Target, a DUF1902 domain-containing protein from Burkholderiales: MYRFIRTATVKNAAQIPSALAFAAQVTAHLNKSYAMNMQFGVEQFGSPRIHWYFDADSLDKMQQINEKLMADRDYGGLLEKYRDVWVDGATHDTVVRLA

Starting nanobody, numbered sequentially: EVQLLESGGGLVQPGGSLRLSCAASGFSTGIVILSWVRQAPGKGPEWVSGIVVQFGYPYYADSVQGRFTISRDNSKNTLYLQMNSLRAEDTAVYYCAREEIPMKPSTEDDGRTYSRGQGTLVTVSS

This is the structural model for those sequences.
Amino acid sequence: MYRFIRTATVKNAAQIPSALAFAAQVTAHLNKSYAMNMQFGVEQFGSPRIHWYFDADSLDKMQQINEKLMADRDYGGLLEKYRDVWVDGATHDTVVRLA
Amino acid sequence: EVQLLESGGGLVQPGGSLRLSCAASGFSTGIVILSWVRQAPGKGPEWVSGIVVQFGYPYYADSVQGRFTISRDNSKNTLYLQMNSLRAEDTAVYYCAREEIPMKPSTEDDGRTYSRGQGTLVTVSS
């Protein structure tokens, strides 16, 4: 079992509501479109970061989802609509193998 | 039905403290942000502070960071703003506001809603 984790930093306090709107919309879209179990949370200390995560049985499954996302115009539209919400260069993806 | 009722405004000297309250009621299945917005005489609205209810996450405008503390009593559905080290430029009508963000895919309308109370006046004056 593998967990994908994406962390992104909200540019400033004024952008927090829009960051949460993106998080809610993209999570709902991905779960509906790909039967993912994606969840998100807000980092409680330090910089205002949002974490998304979902689990997959294999790295091949994760790559199949990534290929579908690259062609997903609704996903791309959400990314573009909220592009100015995030600190440039502060998005980080991690894959961990769960015990 | 969403209802927002502010209280605790008044006259205070510079350097003083004041605590605002907002009775905030209403059911939601989405993300709820409770916030304080102020409007000084002759100026537009200025966002002051917010808290994301589901995460207990408080956040502040730069102008009030370190002086104001937003908090919420879950058992009483009450939002608070503790205002310390008050300055003349903090004089304004303070509004409690509620924004709801639904957990559903965007198509044409993101479904976000926004409500605001009637306000409570804070005057910081010698």

All structures and binding outcomes here come from prediction, and none from measurement.

## Variant 1

What do E99I and M103Y do in the binder's CDR3?

Result: Predicted binding is stronger, and both changes are kept. I99 rests against target P17, which E99 only grazed, while Y103 loosens methionine's contacts with target A24 and F40. A nonpolar side chain plausibly suits the proline ring, though neither change is tested alone.

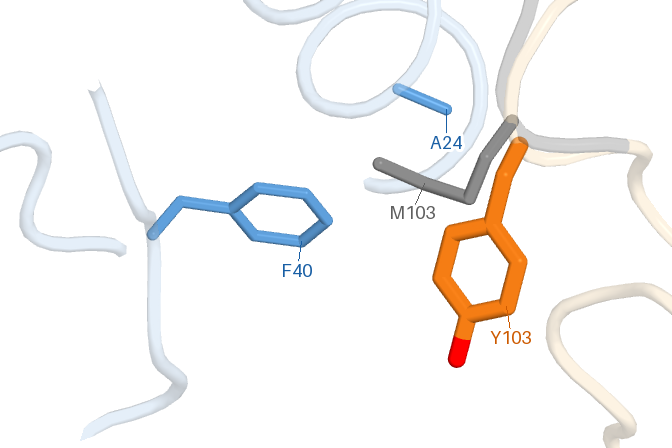
M103Y near target A24 and F40, with the old side chain gray, the new one orange and target residues blue. In every panel, a dashed line is a polar contact in that particular model; the text goes by what most predictions agree on, which may be fewer bonds.

## Variant 2

How does Y59H in CDR2 fare with D109A in CDR3?

Result: The pair ranks far worse than the best design so far and cannot be placed reliably. Y59 covered target A13 and I16, while D109 only skimmed target Q25 and K81, so the smaller, more polar histidine is the likelier cause.

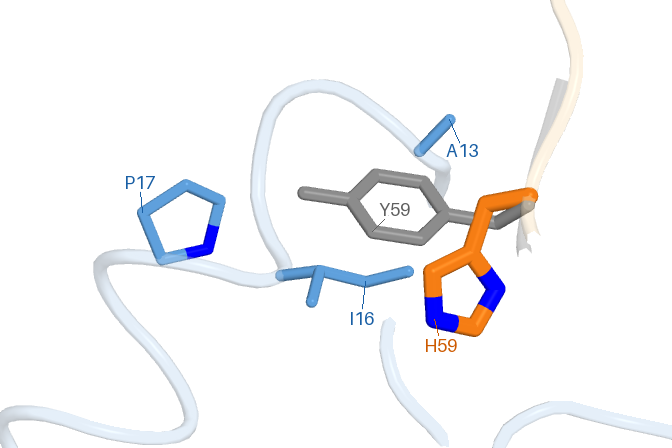
Y59H overlaid on the earlier pose, with target A13, I16 and P17.

## Variant 3

What if D109E lengthens an acidic CDR3 side chain?

Result: This is expected to enhance affinity and is carried forward. E109 still brushes target Q25 but no longer K81, and binder T107 gains contact with target D74. The benefit may come from the loop settling differently.

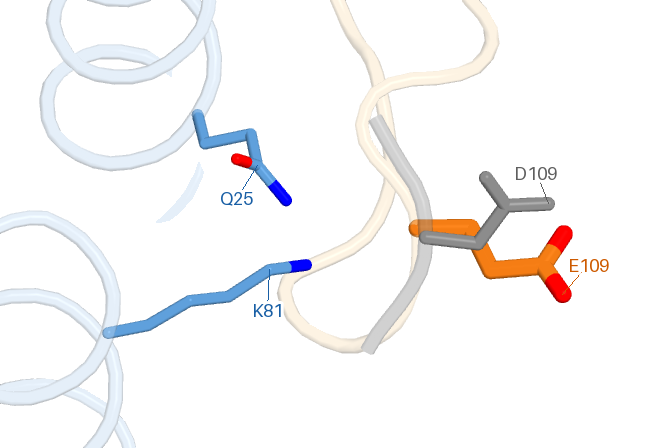
D109E beside target Q25 and K81.

## Variant 4

What does G56D do in CDR2?

Result: It ranks about the same and is not adopted. Either residue lies at the fringe of target Q44. Binder E108 no longer sits close to the like charge of target D74, without evident benefit.

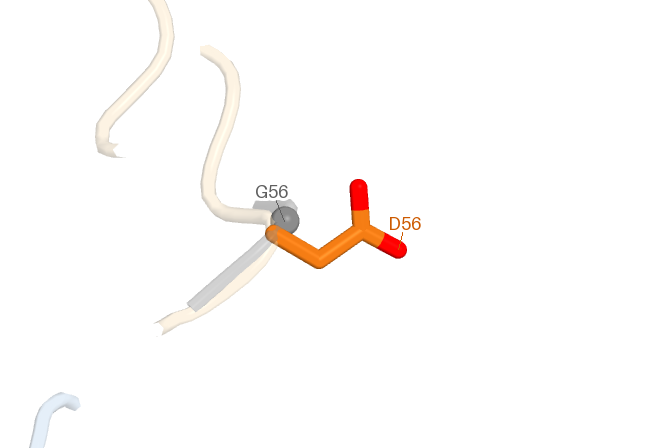
G56D, with no target residue near enough to draw.

## Variant 5

What happens when G56D comes with T107I in CDR3?

Result: The combination is computed to be favorable, and both changes stay. Like threonine, I107 meets target H29, D74 and L78 and makes a backbone hydrogen bond to target Q25. Binder E109 adds another to Q25. Since G56D alone is neutral, the gain probably comes from isoleucine, whose hydrocarbon suits target L78.

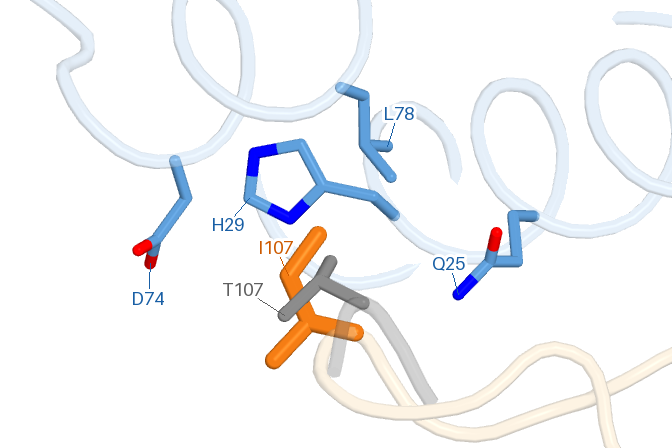
T107I among target Q25, H29, D74 and L78.

## Variant 6

Does Y103L in CDR3 make a difference?

Result: It is predicted to be harmless but no better, so Y103 stays. Both side chains only graze target A24 and A28, suggesting that the ring contributes little.

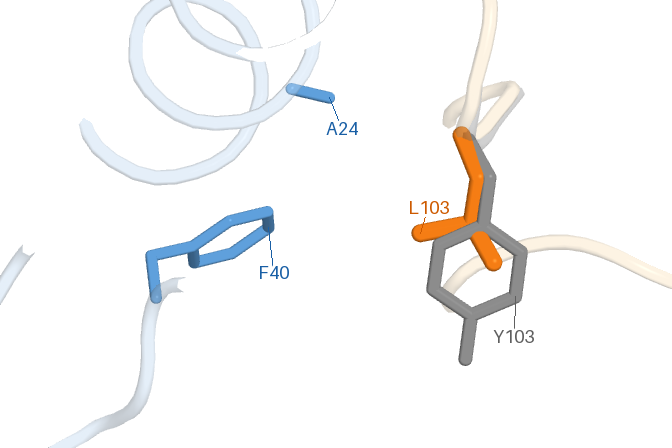
Y103L near target A24 and F40.

## Variant 7

How do P102I and R112Y fare in CDR3?

Result: Predicted binding is much weaker, with no dependable placement. R112 had a hydrogen bond to target S18, while P102 hardly reached target A24. Losing that bond or proline's stiffening of the loop could be responsible.

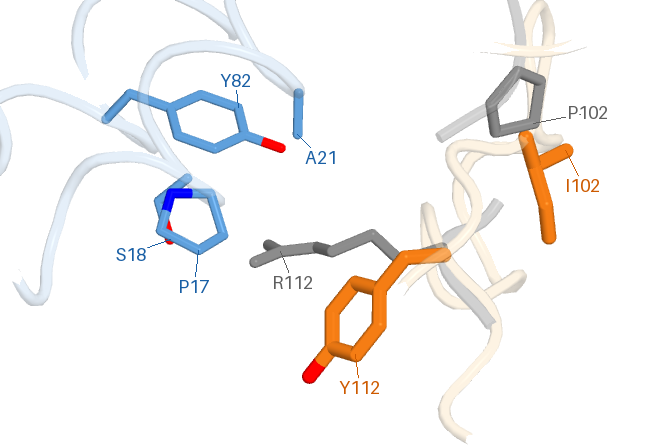
R112Y and P102I overlaid on the earlier pose, with target P17, S18, A21 and Y82.

## Variant 8

What about larger side chains, with F55W in CDR2 and D110Y in CDR3?

Result: They are predicted to be very harmful, leaving the binding geometry uncertain. F55 lay against target G41 and V42, and D110 touched target A21 and hydrogen-bonded to target Y82. Either site may lack room for more bulk.

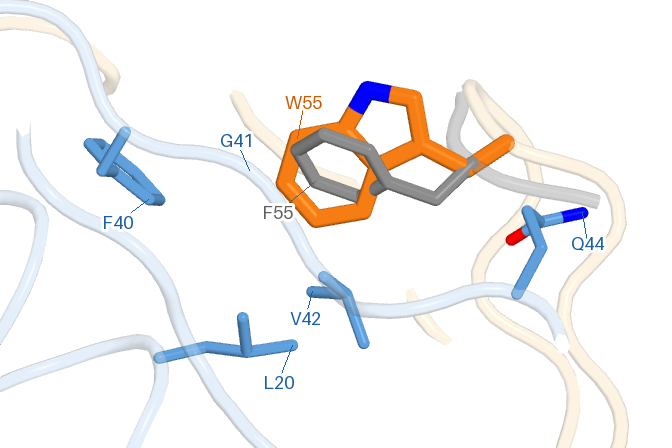
F55W with target L20, F40, G41, V42 and Q44.

## Variant 9

What if Y57V and Y59W replace two CDR2 tyrosines?

Result: The variant ranks worse. V57 keeps target V42 and adds Q44, but W59 holds target I16 while losing A13. Binder E109 also loses its backbone bond to target Q25. These losses may outweigh the added contact.

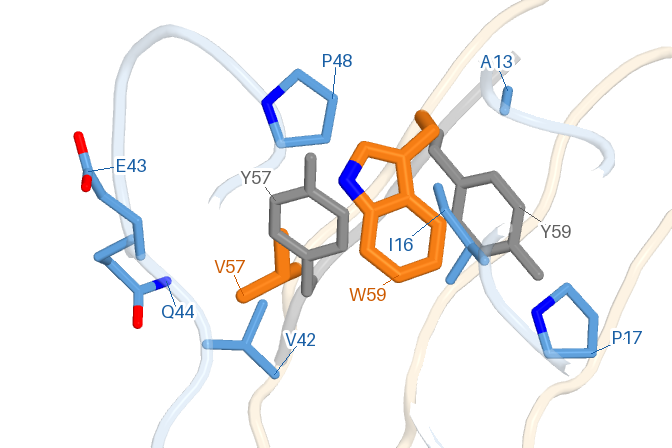
Y57V and Y59W with target A13, I16, V42 and Q44.

## Variant 10

How does Y57N fare alone in CDR2?

Result: It is expected to reduce affinity sharply. N57 still touches target V42 and adds hydrogen bonds to target Q44 and the backbone of target E43, so the contacts do not explain the drop. Perhaps bonds that compete with water cannot replace a broad aromatic surface.

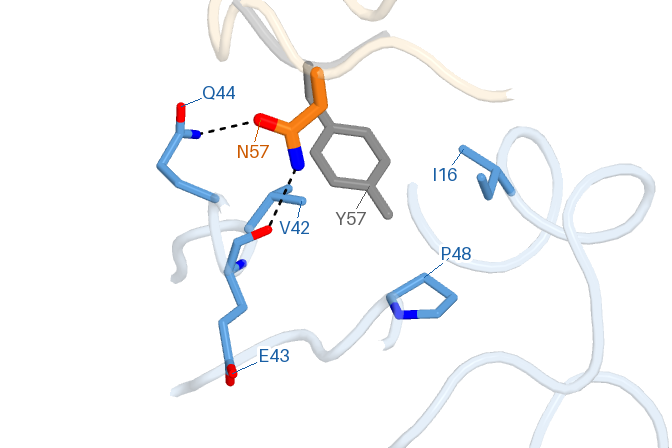
Y57N near target V42, E43 and Q44.

## Variant 11

What follows from I101S and R112L in CDR3?

Result: The pair is computed to be highly unfavorable, and no trustworthy complex emerges. I101 spanned target P17, L20 and A21, a nonpolar patch that serine would probably cover poorly. Leucine also cannot reproduce arginine's side-chain bond to target S18.

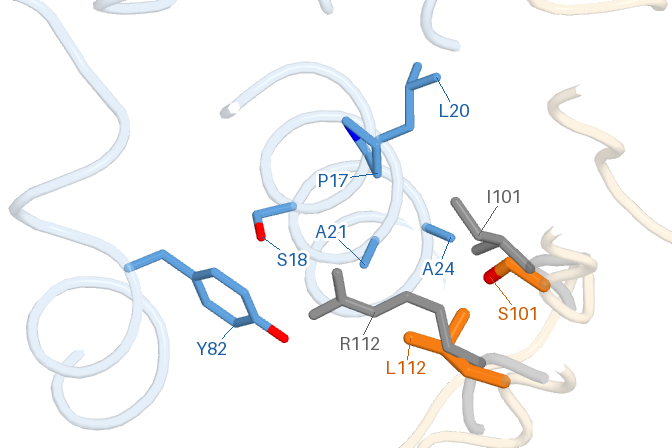
I101S and R112L overlaid on the earlier pose, with target P17, S18, L20 and A21.

## Variant 12

What if P102R and R112I relocate an arginine within CDR3?

Result: Predicted binding is far weaker. R102 scarcely reaches target A24, and I112 trades the bond to target S18 for contact with A21. Binder P105 moves from target A24 and Q25 to A28, and binder S106 loses its bond to Q25. The loop appears to shift, and closer contact between binder Y103 and target A24 and F40 does not compensate.

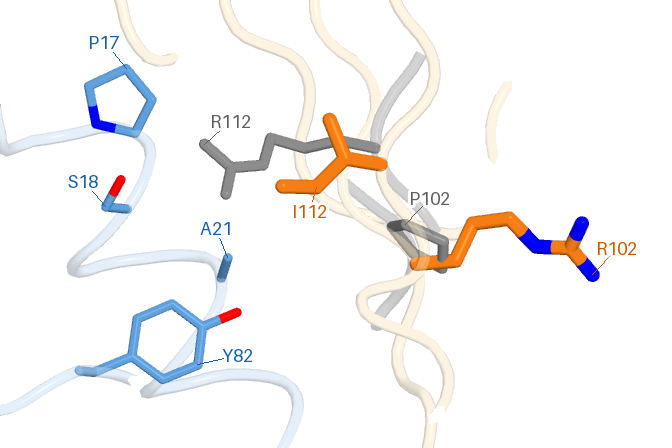
R112I and P102R with target P17, S18, A21 and Y82.

## Variant 13

How do D110Q and R112H fare in place of two charged CDR3 residues?

Result: They rank far worse, and the binder's position is unresolved. D110 and R112 formed hydrogen bonds to target Y82 and S18, respectively. Both replacements are polar, which suggests that reach or charge matters too.

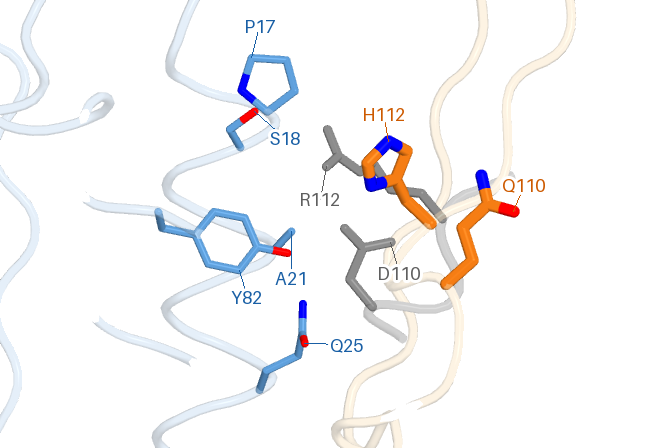
R112H and D110Q with target S18, A21, Q25 and Y82.

## Variant 14

What does V52I in CDR2 do alongside R112E in CDR3?

Result: Together they are expected to reduce affinity greatly. I52 keeps target L20 and adds I16, but the charge reversal at 112 removes the bond to target S18. Binder I107 loses its bond to target Q25, and binder D110 leaves target A21. The CDR3 losses probably dominate.

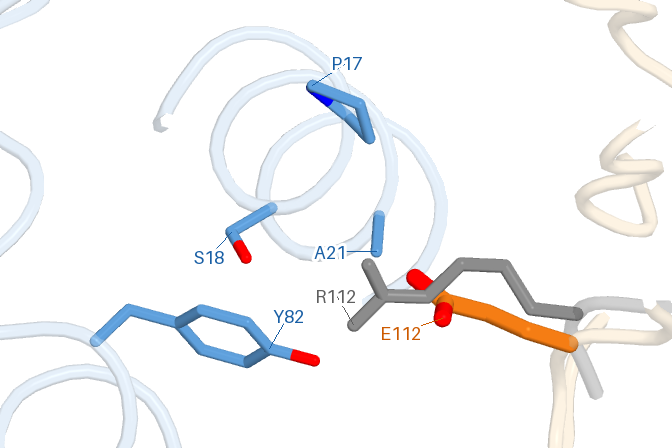
R112E near target P17, S18, A21 and Y82.

## Variant 15

What about Y59L in CDR2 with I99W in CDR3?

Result: This pairing is predicted to be very harmful and yields no reliable arrangement. Leucine may cover target A13 and I16 less well than tyrosine, or tryptophan may crowd target P17.

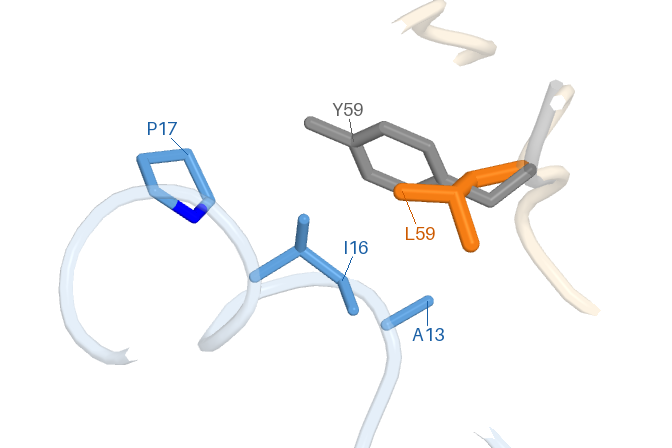
Y59L overlaid on the earlier pose, with target A13, I16 and P17.

## Variant 16

How do I107F and R112I affect CDR3?

Result: The variant ranks far worse. F107 retains target H29, D74 and L78, but binder residues 106 and 107 lose their backbone bonds to target Q25, and I112 cannot bond to target S18. Either change could be displacing the loop.

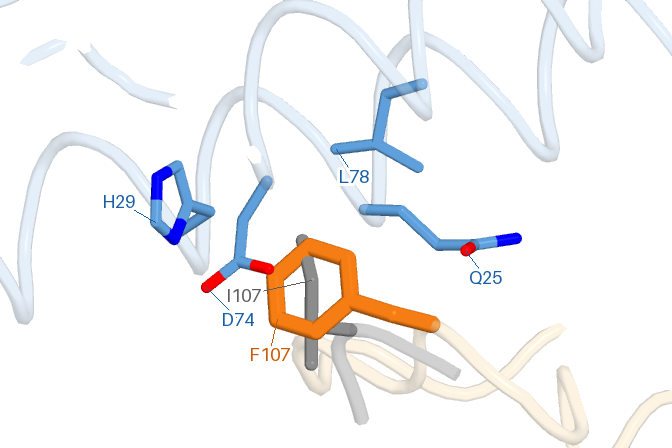
I107F among target Q25, H29, D74 and L78.

## Variant 17

What happens with I101F and P105G in CDR3?

Result: Predicted binding is much weaker. F101 meets target P17, L20 and A21 just as isoleucine did, while G105 gives up proline's contacts with target A24 and Q25. Glycine may loosen the loop, although a poorly fitting phenylalanine is also possible.

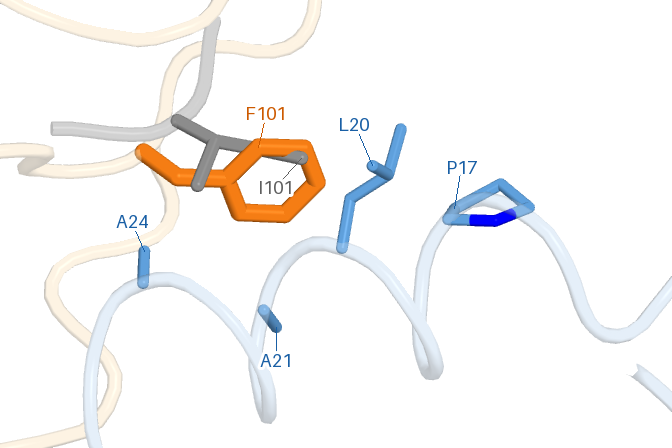
I101F with target P17, L20, A21 and A24.

## Variant 18

What if K104I and R112I remove two positive charges from CDR3?

Result: This is computed to be strongly unfavorable. Binder position 104 only skims target A28 either way. The bond to target S18 disappears, as do those from binder I107 and E109 to target Q25, making R112I the likelier cause.

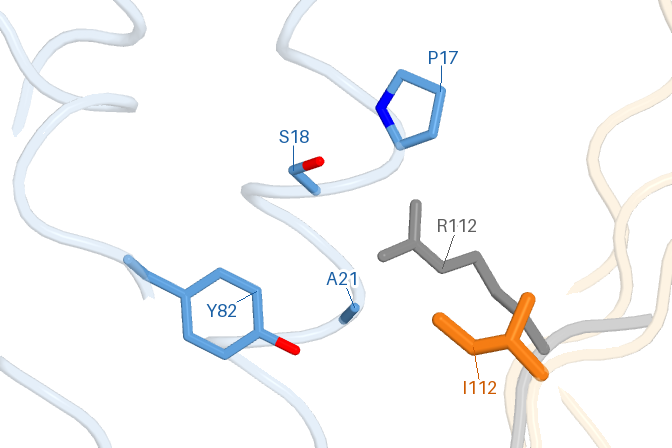
R112I near target P17, S18, A21 and Y82.

## Variant 19

How does I107L fare with R112I in CDR3?

Result: A large reduction in affinity is expected. L107 keeps target H29, D74 and L78, but the backbone bonds from binder 107 and 109 to target Q25 vanish, along with the bond to target S18. Binder I101 also slips off target P17 and A21, suggesting a disturbance along the loop.

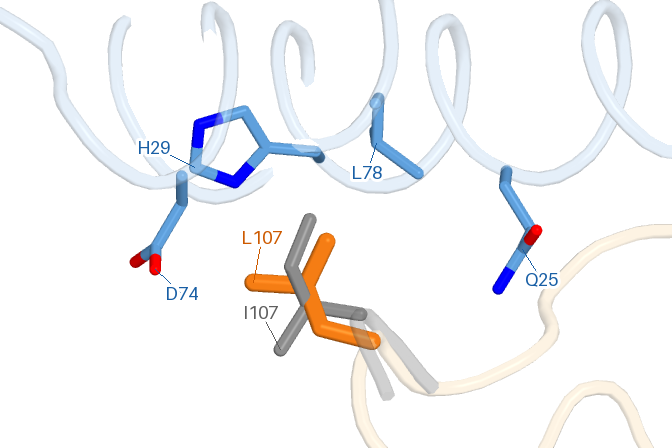
I107L among target Q25, H29, D74 and L78.

## The overall best design

Variant 5, carrying G56D, E99I, M103Y, T107I and D109E, is the best design. It ranks far better than the start, and its interface is predicted with confidence.

Its sequence: EVQLLESGGGLVQPGGSLRLSCAASGFSTGIVILSWVRQAPGKGPEWVSGIVVQFDYPYYADSVQGRFTISRDNSKNTLYLQMNSLRAEDTAVYYCARIEIPYKPSIEEDGRTYSRGQGTLVTVSS

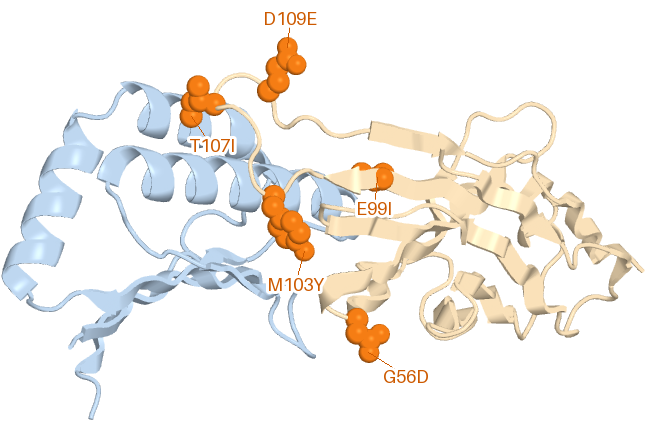
The final complex, with the target pale blue, the binder pale orange and side chains that differ from the start as orange spheres.

## What does this target want from a binder?

The predictions favor nonpolar cover along the target's helical face: binder W47 and Y59 at target A13, and binder I33, V52, I99 and I101 around target P17 and L20. Binder F55 and Y57 lay aromatic rings beside target V42, and isoleucine suits binder position 107, near target H29 and L78.

They also favor a CDR3 held by hydrogen bonds. Binder S106, I107 and E109 make backbone bonds to target Q25, with binder P105 resting alongside, while binder D110 and R112 reach target Y82 and S18. Every variant replacing R112 ranks far worse, though each carries a second change.

Binder position 56 tolerates glycine or aspartate, and 103 tyrosine or leucine. The predictions argue against exchanging Y57 for asparagine, despite the extra hydrogen bonds. Less certainly, because the changes come in pairs, they disfavor replacing binder Y59, I101 or the CDR3 prolines, and putting larger rings at 55, 99, 107 or 110.